Student: The target is the bacterial damage-inducible protein DinB: MLGNPVHCRNFHHTDWEGQEDELSPTIAYFKELYAYNTWANDRAFDAAEPLHADLLKRDLGNSFGSLHDTFTHIVGAEWIWLERWFGRWPPALLQPSEFSDRKALRSKLNQVRLDREKWISTLPEKTLGADMRYRNLRGEFYSYPLWQQLAHVVNHSTYHRGQVTTMLRQLGAAAVSTDLLLYYDEHNKQRS

The starting design is a 64-residue minibinder: MTLSAEDRRAVRVVLGSDRPIDPEMREGFARALKYVLPGASAAEIDEIIDAHNEEVERRERAAQ

A model of the two together, with the target as the first chain:
């Protein structure tokens, strides 16, 4: 008689039937995933480009209020994870008021992207499975394998880009897809 | 101890480049170092952490 146990272990379960290293993606996988993330972020910013500045800052009642606030959160999260990987724990999140316009936001994101690309280009494969510790803004320590942190950054930006798409529609702008398969479709056609 | 170029890169990734390792976090970093350097002894791991902290502090002094 087959039972379905409801027991779930946390993400760091090393004793479950499998082997921990079998879940780790490769550096090559992450290089492409982060190229996707750059492409998707660029599409999101480009779609917002025709909006008047007033619309960018309009409070739409979203989790972060405005499109400007939502972009700030995307940029800030990508920035703080890079800081953590460099062994720094900034005392505060980036605030929307630090960025006068979308060009300032985009410039910050481009700087984070360039520094991250250099860093990823030198990562040894074996570091992907190492537990990387960081301190959050409340001073609490957390630890996850590096590959999970790398995956989280893109997943987090993807989640919030979904909110960006909704806000663009609410503001009457053309919605654009940032779907991963659209990225692969465009990339594969150019290779053939 | 003598590390390969790849091992040195792995150590830099695990420890980060810009700050000394806090004493309260040391054990967690030591475990991560052992993961990327499975042949290293506990004493060798401690030496790597100490050398990292000394190098970061040296760079901070040189930048002033």

How does it sit?

Tutor: Its first helix lies against target residues L123, P124 and T127, a loop reaches the target's R88, W89 and R135, and its second helix runs from the target's F141 and R133 toward K126. All structures and binding effects here come from calculation, with no measurement behind them. Each design mutates the best so far, the incumbent.

Student: What does V to I at position 14 do? This first-helix valine only grazes the target's A130 and M132.

Tutor: It is predicted to be neutral, so the incumbent stays. Isoleucine grazes the same residues, its extra carbon apparently finding little to grip.

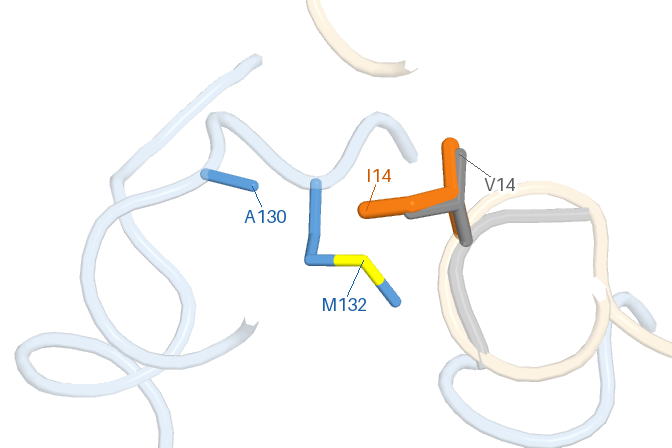
V to I at position 14 near target A130 and M132, with the old side chain gray, the new orange and the target blue. Throughout, dashed lines are the polar contacts of just the one model drawn; only those that persist from model to model count as bonds in the text.

Student: And V to N at position 13, which rests on target L123 and T127?

Tutor: Predicted affinity falls sharply, and no reliable pose emerges. A polar amide probably suits this largely hydrophobic patch poorly.

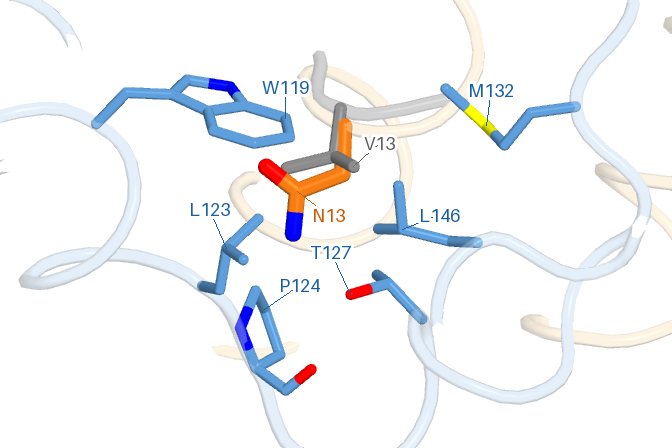
V to N at position 13, overlaid on the incumbent's pose near target L123, T127 and M132.

Student: E6, in the first helix, leans on target P124. What about E to H at position 6?

Tutor: The calculation strongly disfavors it and cannot place the binder confidently. The proline contact alone doesn't explain so large a loss.

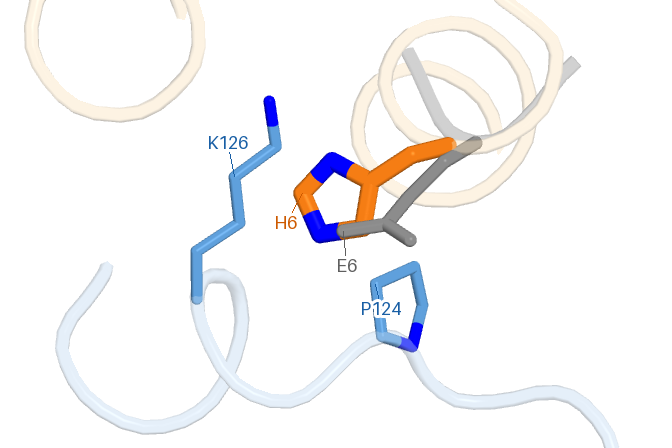
E to H at position 6, overlaid on the incumbent's pose near target P124 and K126.

Student: Take D to Q at position 22 with A to E at position 32. The loop's D22 forms a salt bridge with target R135, and the second helix's A32 brushes target A130 and D131.

Tutor: This is a much poorer predicted binder, with an uncertain pose. Losing the salt bridge could be responsible, as could bringing an acid near D131.

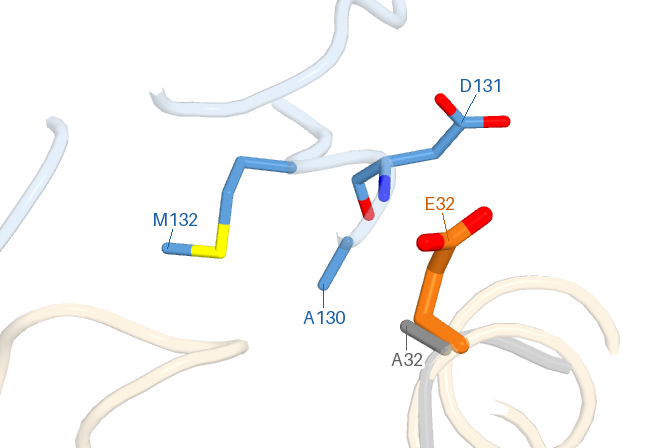
A to E at position 32, overlaid on the incumbent's pose near target A130 and D131.

Student: How about R to A at position 9 with Y to S at position 35? R9 lies against target P124, and Y35 covers target G129 and A130.

Tutor: Predicted affinity hardly moves, and neither mutation is kept. Alanine still meets P124, while serine just skims A130. Neither large side chain seems essential.

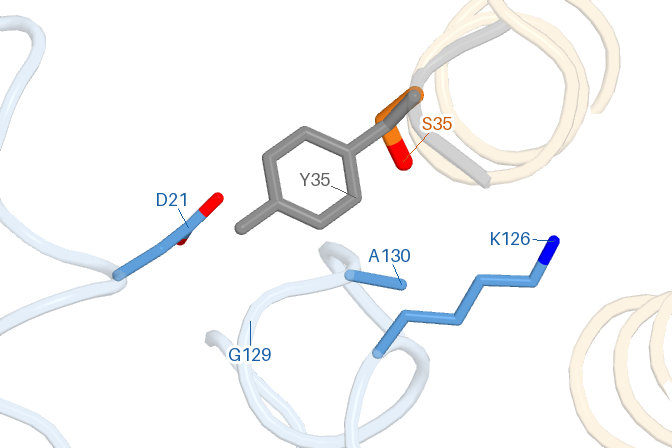
Y to S at position 35 near target G129 and A130.

Student: In the second helix, M25 nestles against target W89, R133 and F141. What of M to Q at position 25?

Tutor: It is predicted to be highly deleterious, leaving no trustworthy pose. Glutamine is similar in length, so the aromatic rings likely need methionine's nonpolar character.

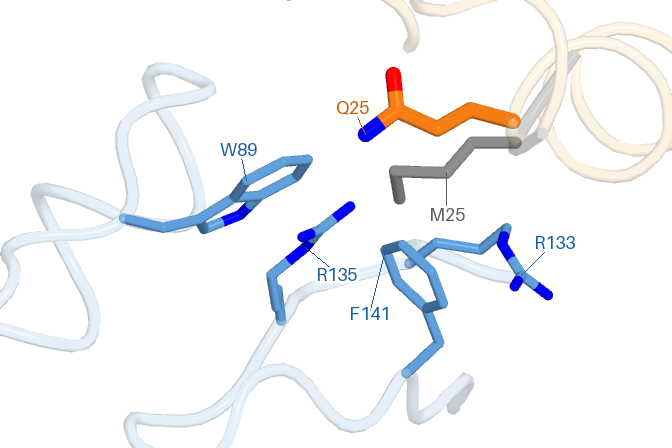
M to Q at position 25, overlaid on the incumbent's pose near target W89, R133 and F141.

Student: And M to K at position 25, with R to H at position 19? The loop's R19 contacts target G87 and W89 and hydrogen-bonds to the G87 backbone.

Tutor: Predicted affinity drops steeply, and the placement is doubtful. Lysine would bring positive charge to that aromatic patch, close to target arginines, though histidine may share the blame.

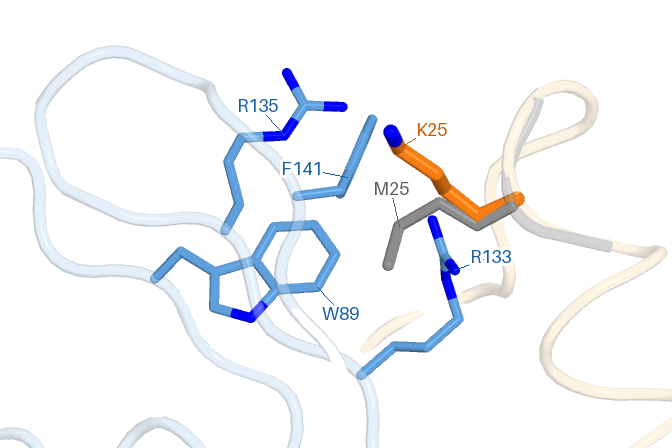
M to K at position 25, overlaid on the incumbent's pose near target W89, R133, R135 and F141.

Student: What about A to V at position 32, where alanine lightly touches target A130 and D131?

Tutor: It is heavily disfavored by the calculation, with no dependable pose. Space may be tight there, and branched valine also suits helices less well.

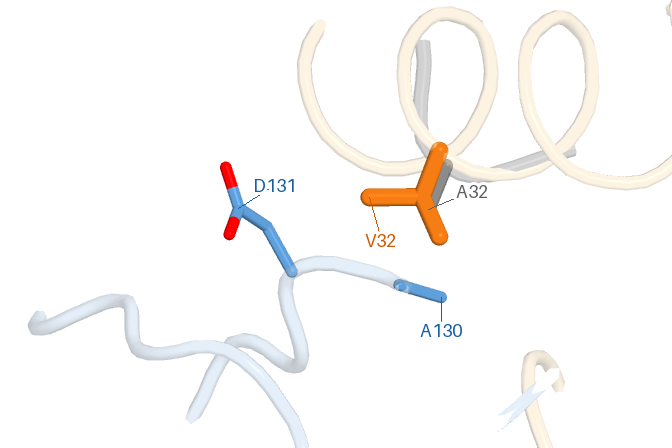
A to V at position 32, overlaid on the incumbent's pose near target A130 and D131.

Student: And D to N at position 22, the partner of target R135?

Tutor: That gives a far poorer predicted binder whose pose is unresolved. Asparagine keeps the shape but loses the charge, suggesting that the charge matters in this design. The earlier glutamine fits that reading.

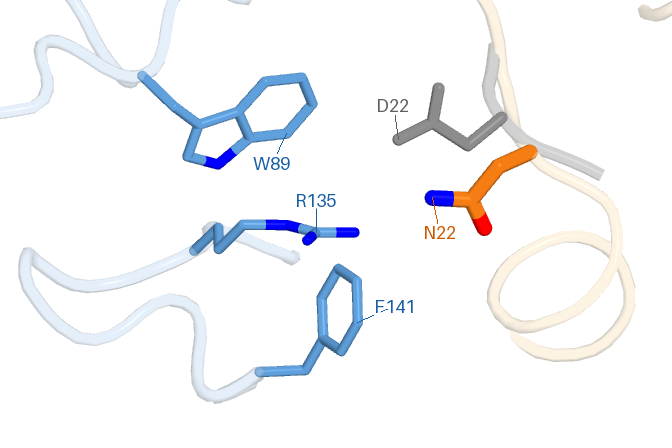
D to N at position 22 near target W89, R135 and F141.

Student: Consider R to Q at position 9 with D to F at position 18. R9 touches target P124, and the loop's D18 lies against target R88, forming a salt bridge.

Tutor: Predicted affinity rises, making this the incumbent. Q9 keeps the P124 contact and hydrogen-bonds to target T122. F18 gives up the salt bridge but rests on target F86 and R88, with a backbone-to-backbone hydrogen bond to F86. Either mutation could supply the gain, which comes despite the binder's R19 now sitting near the like-charged target R135.

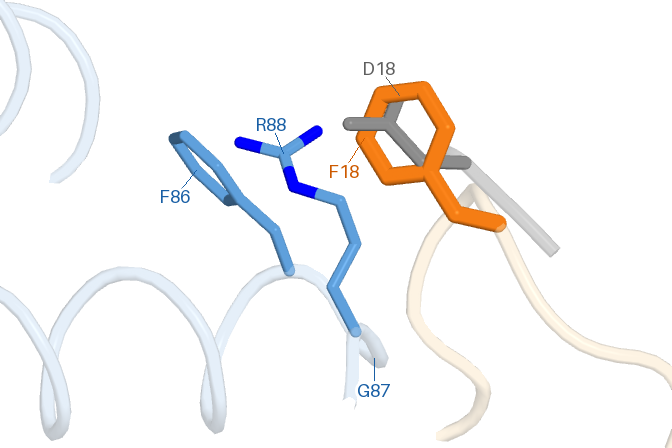
D to F at position 18 near target F86, G87 and R88.

Student: G28, in the second helix, scarcely reaches target R133. What does G to D at position 28 do?

Tutor: The calculation is indifferent, so glycine stays. Aspartate lies against R133 and forms a salt bridge, but the binder's V13 loses a contact with target M132. The changes may cancel.

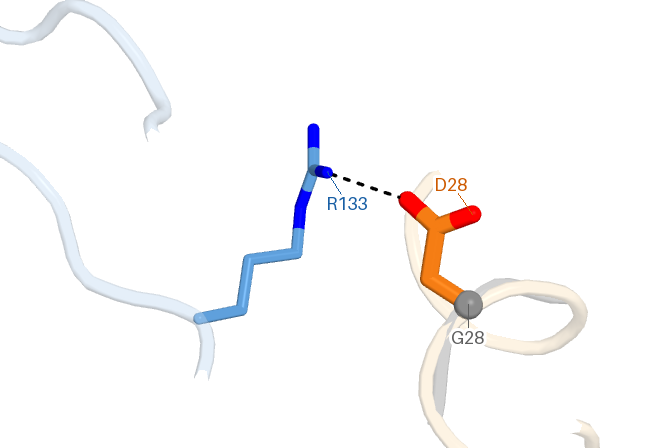
G to D at position 28 near target R133.

Student: And R to F at position 19? The arginine now rests on target G87 and W89, near R135.

Tutor: It is predicted to be deleterious. Phenylalanine removes the like-charge pairing and contacts target R88 and W89, but leaves G87. Perhaps flexible arginine follows this target loop better than a rigid ring.

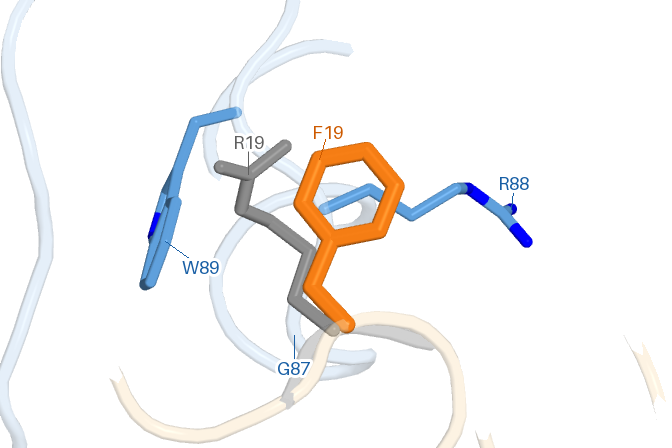
R to F at position 19 near target G87, R88 and W89.

Student: What about F to G at position 18, where the ring meets target F86 and R88?

Tutor: Predicted affinity is about unchanged, and the incumbent stands. The packing disappears, as does the binder R19's proximity to target R135, but the backbone hydrogen bond to F86 survives. That bond may matter more than the ring.

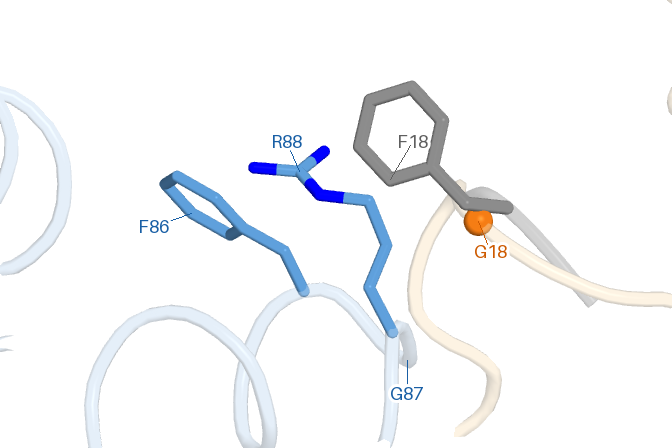
F to G at position 18 near target F86, G87 and R88.

Student: Suppose F to M at position 18 comes with Y to L at position 35, replacing the rings on target F86 and R88 and on G129 and A130.

Tutor: The calculation strongly disfavors the pair and finds no convincing pose. Both positions have tolerated smaller residues, so lost contacts don't explain it, and neither mutation can be singled out.

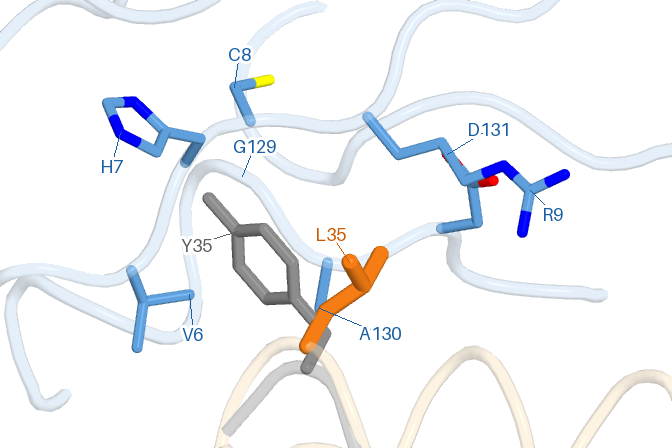
Y to L at position 35, overlaid on the incumbent's pose near target G129, A130 and D131.

Student: F29, in the second helix, presses on target R133. How does F to Y at position 29 fare?

Tutor: It is an equally good predicted binder and is not adopted. Tyrosine makes the same contact, and its hydroxyl appears to add nothing.

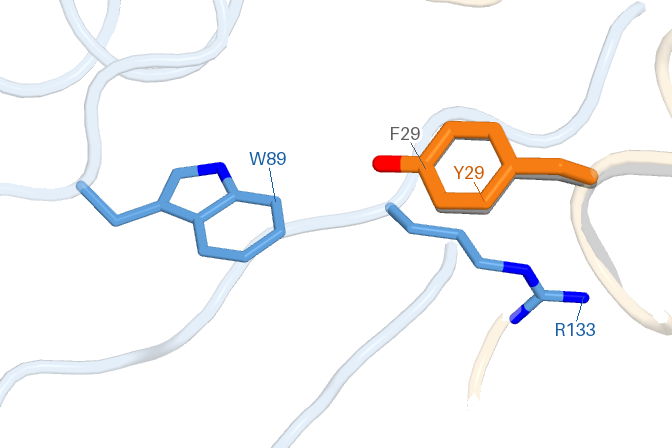
F to Y at position 29 near target W89 and R133.

Student: And A to S at position 32, where alanine now just brushes target D131?

Tutor: It is predicted to be beneficial and becomes the incumbent. Serine hydrogen-bonds to the target's D131 backbone and to R133. It is probably small enough to fit where valine is disfavored, while offering a hydroxyl to the polar groups nearby.

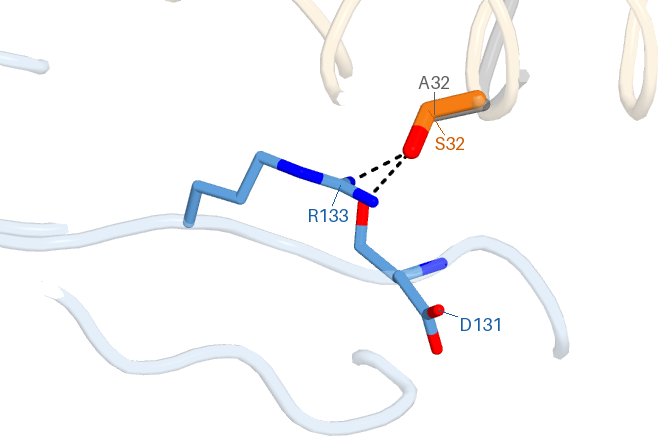
A to S at position 32 near target D131 and R133.

Student: Which design is best overall?

Tutor: That one, carrying Q9, F18 and S32. It is a far better predicted binder than the start, with a confidently modelled interface: MTLSAEDRQAVRVVLGSFRPIDPEMREGFARSLKYVLPGASAAEIDEIIDAHNEEVERRERAAQ

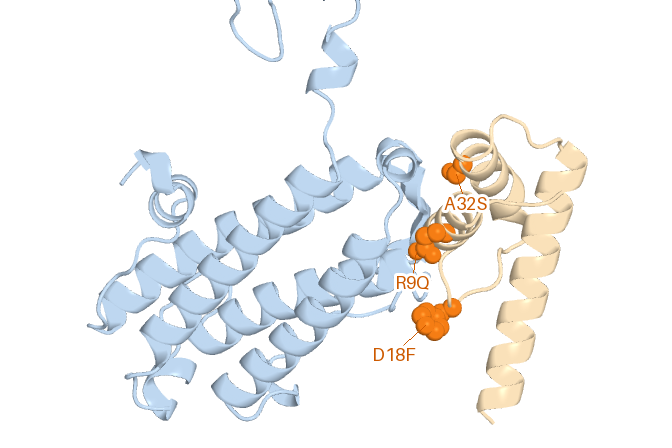
The final complex, with the target pale blue, the binder pale orange and side chains that differ from the start as orange spheres.

Student: So what does this target want from a binder?

Tutor: The predictions favor nonpolar side chains at two binder positions: valine at 13 against target L123, T127 and M132, and methionine at 25 against target W89, R133 and F141. They favor a small hydrogen-bonding residue at 32, and glutamine at 9 together with a loop whose backbone pairs with target F86. Arginine is preferred to phenylalanine at 19. E6 and D22 are worth keeping, although D22's salt bridge is absent from the final model.

Positions 14, 28 and 29 accept the mutations tried, with no predicted gain. The calculation argues against polar replacements at 13 and 25, larger side chains at 32, and pairing methionine at 18 with leucine at 35.